# Designing a minibinder against the flagellar chaperone FliS

The target is the flagellar secretion chaperone FliS from Nevskiaceae.

Target sequence: MESQTVSYAAAVSQYQSASTFGGVIEATPHKLIELLYGGLIDRLAQARGAIGNGETQTKLRAVSSALSIVDHLRLSLDKKAGGAIASNLEMLYDYMARRLIEANASNNAAMIDEVLQLTRELKSGWDAVATS

Starting binder sequence: MKFYDRDGRELSDEEAAEVFFEMGLKPVLDYLEENPPDDPEARRLLRNFRRFQPRALRELFRQ

The predicted pose of the binder on its target:
Amino acid sequence: MESQTVSYAAAVSQYQSASTFGGVIEATPHKLIELLYGGLIDRLAQARGAIGNGETQTKLRAVSSALSIVDHLRLSLDKKAGGAIASNLEMLYDYMARRLIEANASNNAAMIDEVLQLTRELKSGWDAVATS
Amino acid sequence: MKFYDRDGRELSDEEAAEVFFEMGLKPVLDYLEENPPDDPEARRLLRNFRRFQPRALRELFRQ
């Protein structure tokens, strides 16, 4: 149960450590989302490859990690709004999570590809807002 | 912390939300319209986004 959470936590911690080391003390909210989108893309690519290779355990771990990242993205919306009502972005994250669950249950690579494309577009837009 | 566009122009929180919408969220919506999945949730998402309001996103950029 918590071993999969530990895998996700280790991956996020690796990205956070690199950002913290490079910026010393500041993992800004903008930087955190950037890292979460990047991590999500990585996990989705792993899941896609695992489906193509018939590697079920790798797929399950990658999808679990991807779902955890989507959950953190949703939680980041709640923190900023103080638990405010759903936004259009929260609805999109909810859709992505549902598609991942469905893709995993049906071993459907096209559904992974869909979520991957959506995430790449989100990351592209997030990165278009530069920070100083 | 300050936000900038690709040309180095400083952006307000609302302007940053508009950039994120135009460069990220709108392409997501365009993708789903051009590649409609056989999924009622995707159609619900598209209906709810028809009256897109970038100001709803500005909270992502408040610092």

Every structure and outcome here comes from a computer prediction, and none has been measured in an experiment.

## 1. Asp5Asn

Q: What happens when Asp5Asn removes a negative charge from the binder's opening loop?

A: The variant is a far poorer predicted binder, so the starting design remains the incumbent. Asp5 only grazes the target's Ala128, yet with asparagine the binder can no longer be placed reliably. So slight a contact does not explain the loss. The aspartate may instead help shape the binder's own loop.

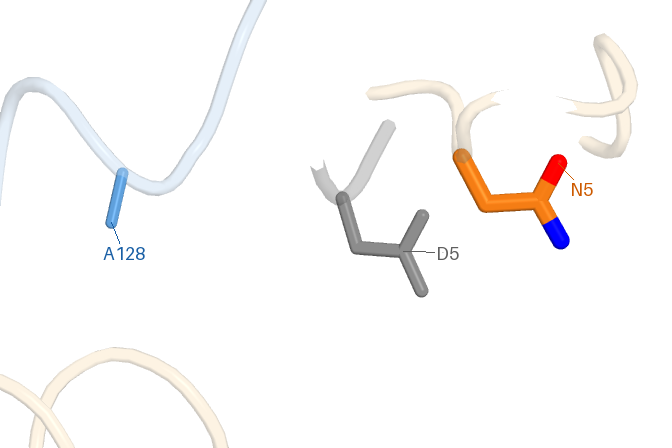
Asp5Asn is laid onto the earlier design's pose, with the old side chain in gray, the new one in orange and the target's Ala128 in blue. These views use one predicted model apiece and draw its polar contacts as dashes; only those that persist from model to model count as bonds in the text.

## 2. Tyr4His/Phe52Leu/Leu60Tyr/Phe61Leu

Q: How does the binder fare with Tyr4His/Phe52Leu/Leu60Tyr/Phe61Leu, two swaps in loops and two in helix 3?

A: The predicted loss is large. In the incumbent, Leu60 and Phe61 together cover the target's Leu89, Trp126 and Val129. Tyr4 forms a backbone hydrogen bond with target Ala130, and Phe52 brushes target Asn88. The variant has no dependable binding arrangement. A bulkier, more polar tyrosine beside a smaller leucine may fit the hydrophobic patch badly, but the four swaps cannot be separated.

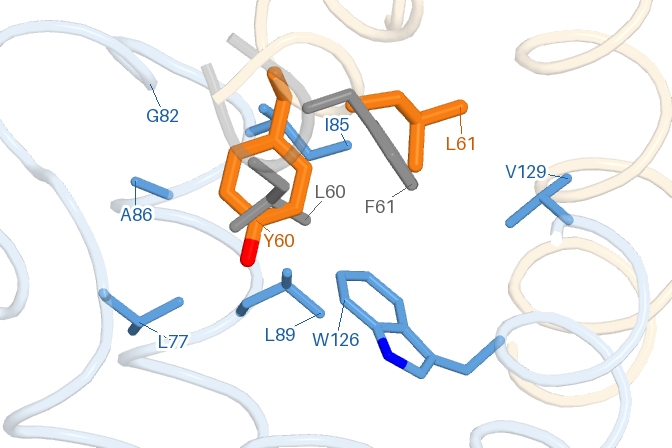
Leu60Tyr and Phe61Leu are shown with target residues including Leu89, Trp126 and Val129.

## 3. Met23Lys

Q: What does Met23Lys do by placing a positive charge in helix 1?

A: It gives a better predicted binder, which becomes the incumbent. Lysine rests against the target's Ala128 as methionine does, plausibly using the hydrocarbon stretch below its charged tip. Elsewhere, binder Asn48 loosens its contact with target Met91. These contacts do not account for the gain.

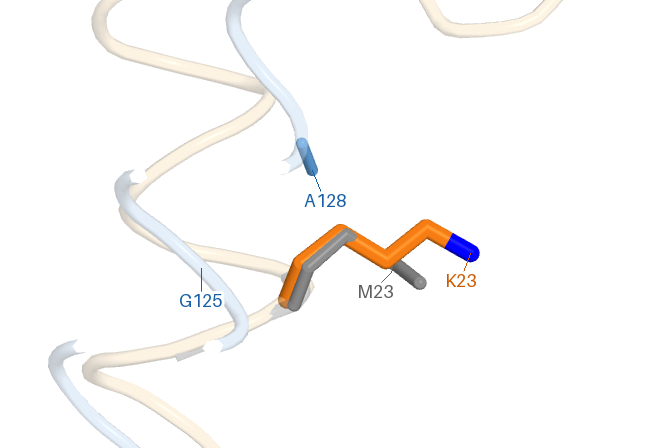
Met23Lys is shown beside the target's Gly125 and Ala128.

## 4. Leu32Val

Q: What follows when Leu32Val shortens a hydrophobic side chain in helix 1?

A: A large predicted loss follows, and the swap is dropped. Leu32 sits against the target's Leu118, which valine hardly reaches. Binder Asp39 and Leu45 also lose their contacts with target Tyr95 and Leu92, respectively, although Tyr31 picks up target Glu114. Leucine's reach probably helps seat this whole part of the interface.

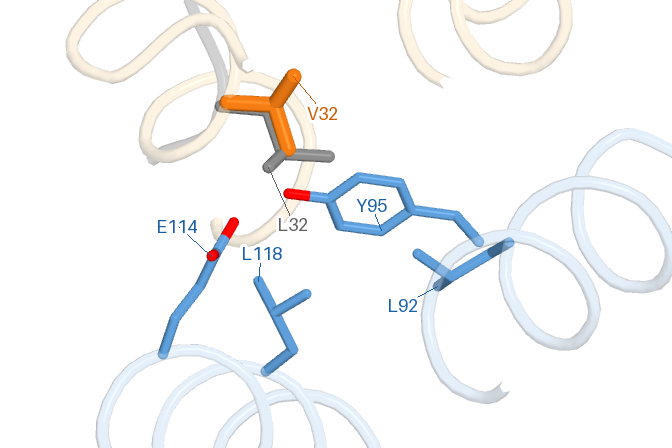
Leu32Val is shown with the target's Leu92, Tyr95, Glu114 and Leu118.

## 5. Phe20Ile

Q: How does Phe20Ile, trading a ring for a branched chain in helix 1, compare with the incumbent?

A: It is a much poorer predicted binder. Phe20 lies against the target's Leu122, Gly125 and Trp126, whereas the variant finds no convincing position on FliS. Glycine has no side chain and leaves a hollow on a helix surface, which a flat ring likely fills better than the shorter isoleucine.

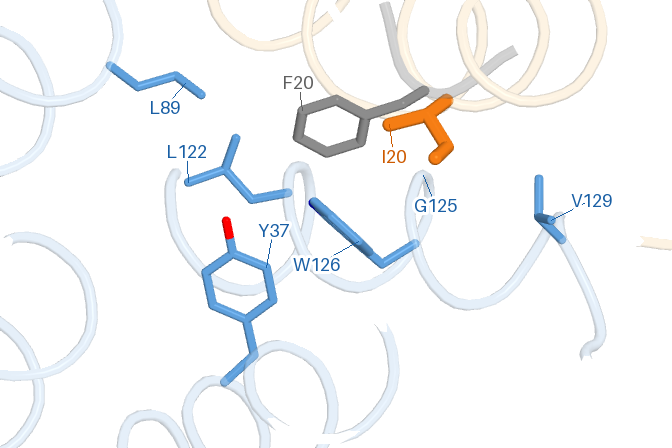
Phe20Ile is shown among target residues including Leu122, Gly125 and Trp126.

## 6. Leu32Ile/Asn48Phe

Q: What comes of Leu32Ile/Asn48Phe, which reshapes a side chain in helix 1 and adds a ring to helix 2?

A: The pair brings a large predicted loss. The incumbent's Leu32 meets target Leu118, while Asn48 skims target Asn88 and Met91. With both swaps, the binder's placement is uncertain. Isoleucine branches next to the backbone, as valine does in variant 4, which suggests that position 32 needs leucine's shape. The bulky Phe48 could also be responsible.

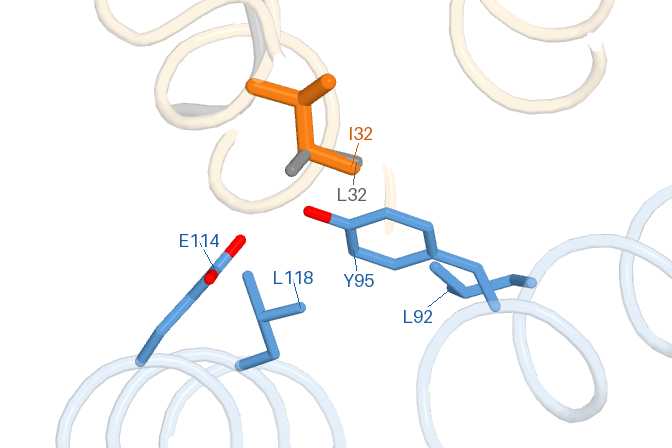
Leu32Ile is shown with the target's Leu92, Tyr95, Glu114 and Leu118.

## 7. Phe49Gln

Q: What is the effect of Phe49Gln, which puts a polar amide in helix 2?

A: The result is a poorer predicted binder. Phe49 leans on the target's Asn88, but glutamine keeps no lasting contact with FliS. Other contacts shift too: binder Phe20 trades target Leu122 for Leu89, Phe3 loses target His30, and Leu57 gains target Trp126. Such scattered changes suggest that a hydrophobic residue at 49 helps hold the binder's helices in place.

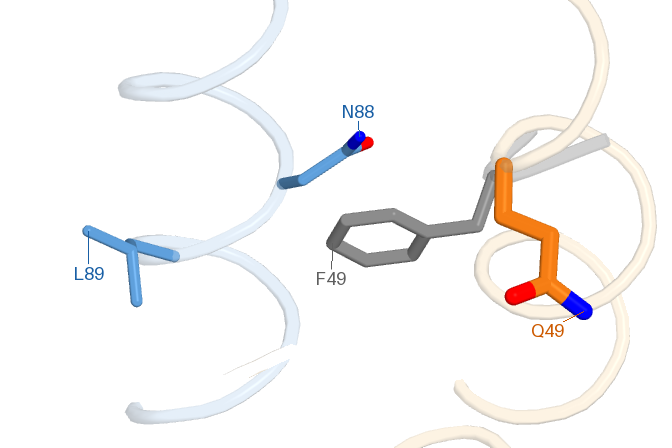
Phe49Gln is shown near the target's Asn88 and Leu89.

## 8. Lys2His/Arg6Val/Phe20Trp/Leu60Lys

Q: Where does Lys2His/Arg6Val/Phe20Trp/Leu60Lys leave the design?

A: It leaves a far poorer predicted binder, with no reliable fit to the target. In the incumbent, the Lys2 backbone bonds to target Ser132, and Arg6 grazes target Ala128. Phe20 and Leu60 both meet the hydrophobic surface around target Trp126. Tryptophan may be too large there, and a lysine charge is costly to bury, though neither swap is tested alone.

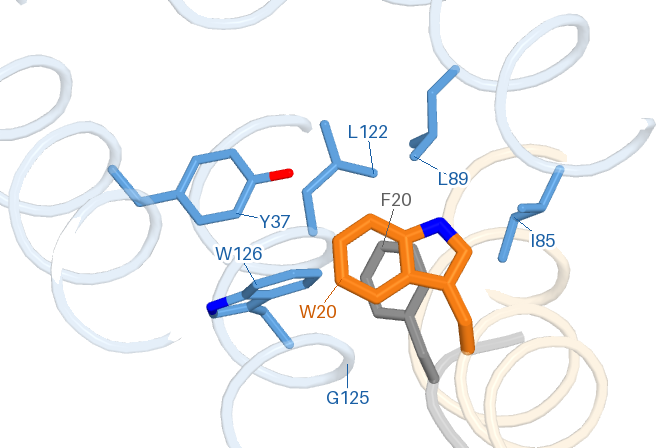
Phe20Trp is shown among target residues including Leu89, Leu122, Gly125 and Trp126.

## 9. Phe3His/Tyr31Glu/Phe49Asn/Phe52Thr

Q: What happens when Phe3His/Tyr31Glu/Phe49Asn/Phe52Thr makes four aromatic positions more polar?

A: There is a large predicted loss, and no trustworthy complex emerges. The incumbent's Phe3 touches target His30, Val129 and Thr131, Tyr31 covers target Gln117 and Leu118, and Phe49 and Phe52 meet target Asn88. Removing so much nonpolar surface is a likely cause, in keeping with variant 7, but each swap's share is unknown.

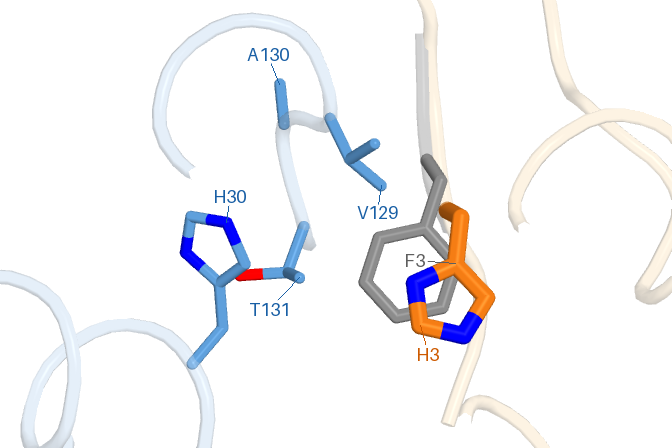
Phe3His is shown with the target's His30, Val129, Ala130 and Thr131.

## 10. Arg6Met/Leu11Tyr

Q: How does the design respond to Arg6Met/Leu11Tyr, both ahead of helix 1?

A: It becomes a much poorer predicted binder. Arg6 and Leu11 make only glancing contact with the target's Ala128 and Val129, respectively, yet the variant cannot be positioned with confidence. The contacts offer little explanation, and the swaps may disturb the binder's own fold.

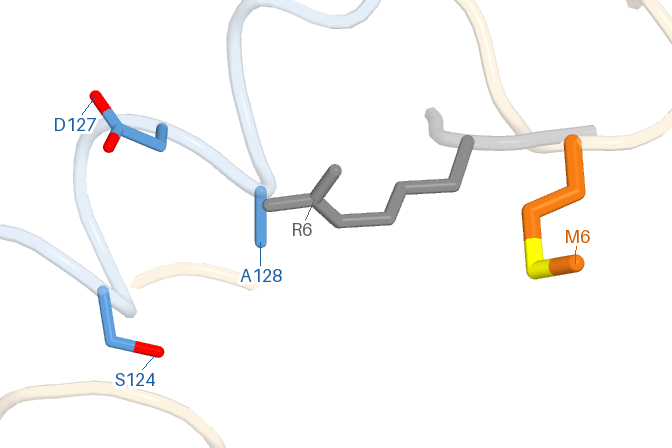
Arg6Met is shown near the target's Ser124, Asp127 and Ala128.

## 11. Phe3Leu/Phe49Leu

Q: What does Phe3Leu/Phe49Leu do by replacing two rings with leucines?

A: Predicted binding is about the same, and the incumbent stays. Of Phe3's target partners, His30, Val129 and Thr131, leucine keeps only Val129, and position 49 loses target Asn88. Meanwhile binder Leu11 gains target Val129, and Leu45 replaces Asp39 against target Tyr95. Set beside variants 7 and 9, this suggests that hydrophobic character matters more than a ring at these two positions.

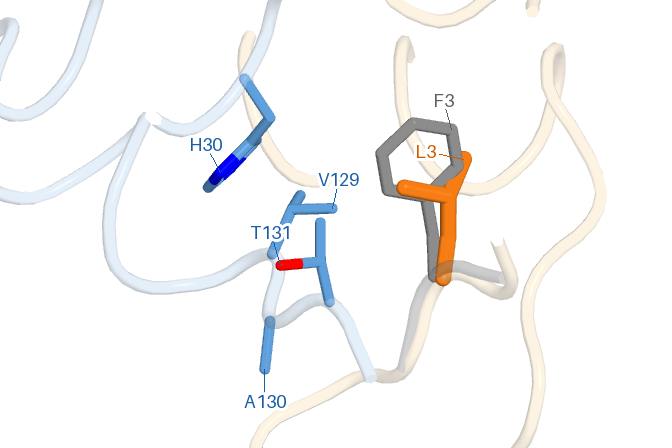
Phe3Leu is shown with the target's His30, Val129, Ala130 and Thr131.

## 12. Arg44Glu

Q: What follows when Arg44Glu reverses a charge in helix 2?

A: Predicted binding is essentially unchanged, so arginine stays. Glutamate settles against the target's Met91, which the incumbent's arginine only brushes, and binder Glu41 gains a salt bridge with target Arg98. Added contacts do not always bring a predicted gain.

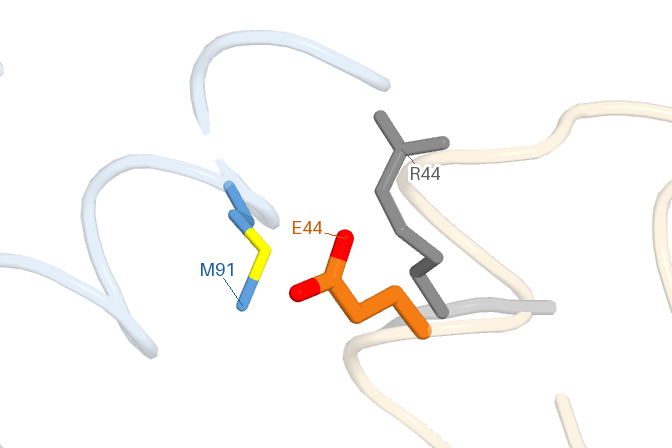
Arg44Glu is shown beside the target's Met91.

## 13. Arg6Lys

Q: How does Arg6Lys, which keeps a positive charge in the opening loop, compare?

A: It is about level with the incumbent in predicted binding and is not kept. Arginine's faint contact with target Ala128 disappears at no evident cost. Losing that contact is therefore unlikely to explain variant 10.

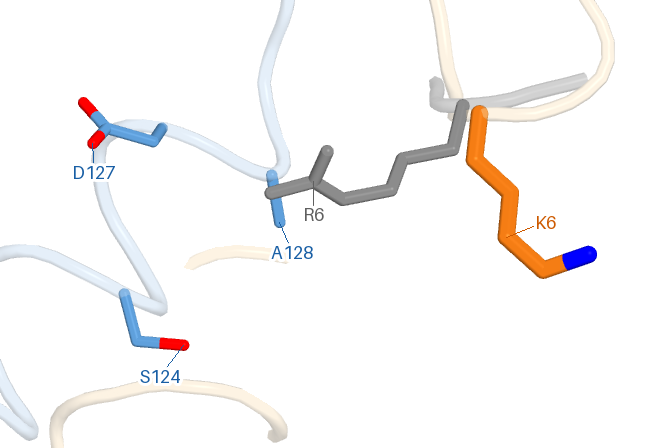
Arg6Lys is shown near the target's Ser124, Asp127 and Ala128.

## 14. Met1Ser/Glu59Pro

Q: What comes of Met1Ser/Glu59Pro, at the start of the chain and in helix 3?

A: The pair gives a predicted gain and joins Lys23 in the new incumbent. Glu59 has no lasting target contact, whereas proline meets Ala81 in a target loop, where a compact nonpolar ring may suit the small side chain. Ser1 gives up methionine's contacts with target Thr28, His30 and Thr131. Nearby, binder Tyr4 gains target Thr131, and Lys2 loses its backbone bond to target Ser132. The Met1 contacts look dispensable here, but neither swap can take sole credit.

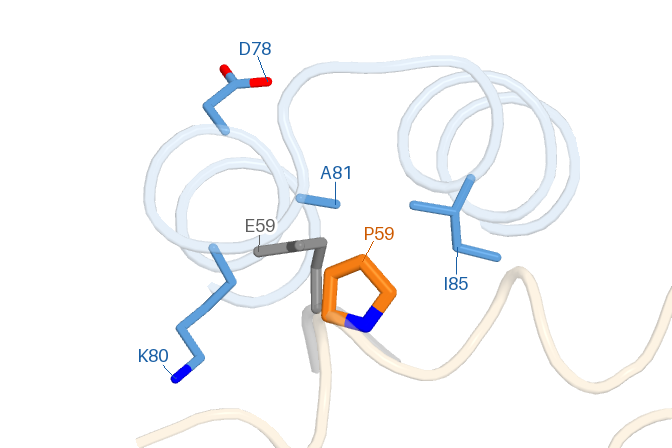
Glu59Pro is shown with the target's Asp78, Lys80, Ala81 and Ile85.

## 15. Tyr31Thr/Ala42Gly/Phe52Leu/Ala56Asp

Q: How does the binder fare with Tyr31Thr/Ala42Gly/Phe52Leu/Ala56Asp, spread over all three helices and a loop?

A: It is a better predicted binder, and all four swaps carry forward. Thr31 keeps tyrosine's contacts with the target's Gln117 and Leu118 and adds hydrogen bonds to target Gln117 and Glu121. Its short, hydroxyl-bearing side chain seems suited to this polar rim.

Gly42 gives up alanine's contact with target Tyr95 and just reaches target Arg98. Leu52 retains target Ile85 and Asn88, and position 56 still only skims Ile85. Elsewhere, binder Glu41 forms a salt bridge with target Arg98, Leu45 gains target Tyr95 and Phe49 gains target Leu92, while Ala16 loses target Val129. The hydrogen bonds are a plausible source of the gain, but no swap is isolated.

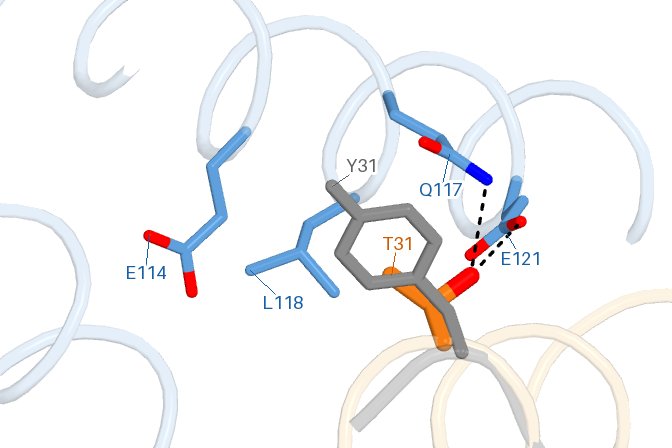
Tyr31Thr is shown with the target's Glu114, Gln117, Leu118 and Glu121.

## 16. Arg9Lys

Q: What is the effect of Arg9Lys in the opening loop?

A: Predicted binding hardly moves, and the incumbent is retained. Neither side chain stays in contact with the target, and both are positive, which probably explains the indifference.

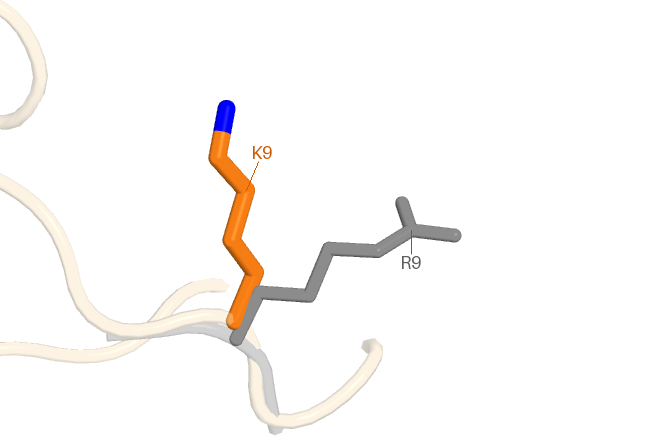
Arg9Lys is shown with no target residue close enough to draw.

## 17. Val28Arg/Leu60Phe

Q: What happens when Val28Arg/Leu60Phe enlarges side chains in helices 1 and 3?

A: The predicted loss is large, and the incumbent stands. Val28 nestles among the target's Leu92, Leu118 and Leu122, and Leu60 lies against target Ile85 and Leu89. The variant has no well-defined placement. A long, charged arginine among three leucines is the likelier problem, although the ring at 60 may also crowd its neighbors.

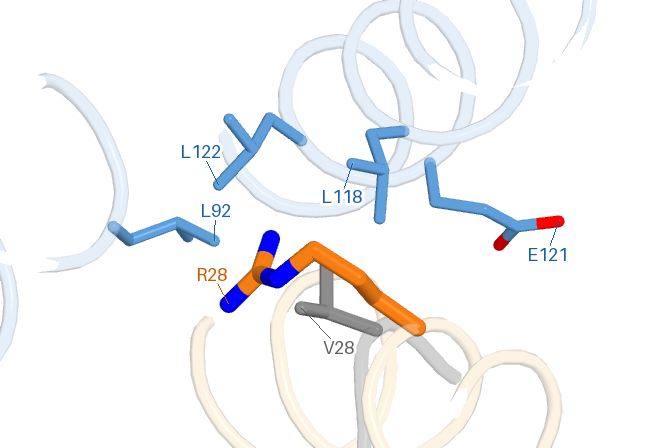
Val28Arg is shown with the target's Leu92, Leu118, Glu121 and Leu122.

## What FliS wants from a binder

The best design is variant 15, which carries Met1Ser/Met23Lys/Tyr31Thr/Ala42Gly/Phe52Leu/Ala56Asp/Glu59Pro. It is a far better predicted binder than the starting design, with a confidently modelled interface.

Final binder sequence: SKFYDRDGRELSDEEAAEVFFEKGLKPVLDTLEENPPDDPEGRRLLRNFRRLQPRDLRPLFRQ

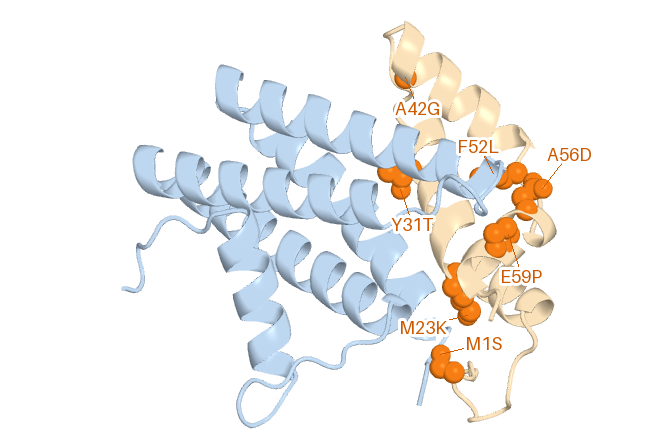
The whole final complex is shown with the target in pale blue, the binder in pale orange and the side chains that differ from the start as orange spheres.

The predictions favor a closely fitted hydrophobic center. Single swaps support phenylalanine at binder position 20, over target Gly125 and Trp126, and leucine at 32, against target Leu118. Combined swaps suggest keeping the small Val28 among the target's leucines, Leu60 on target Ile85 and Leu89, and Phe61 on target Trp126 and Val129. Binder Leu45, never swapped, covers target Met91, Leu92 and Tyr95. Binder positions 3, 49 and 52 appear to accept either phenylalanine or leucine.

Around that center, the favored design makes polar contacts. Thr31 hydrogen-bonds to target Gln117 and Glu121, Asp39 and Glu41 pair with target Arg98, and the Tyr4 backbone bonds to target Ala130. Lysine is favored over methionine at binder position 23, and Pro59 adds contact with target Gly82 and Ile85.

The predictions argue against isoleucine at binder position 20, valine at 32 and a polar side chain at 49, and less directly against charge at 28 or 60. They also favor keeping Asp5, where even a modest swap brings a large predicted loss although the residue scarcely meets the target.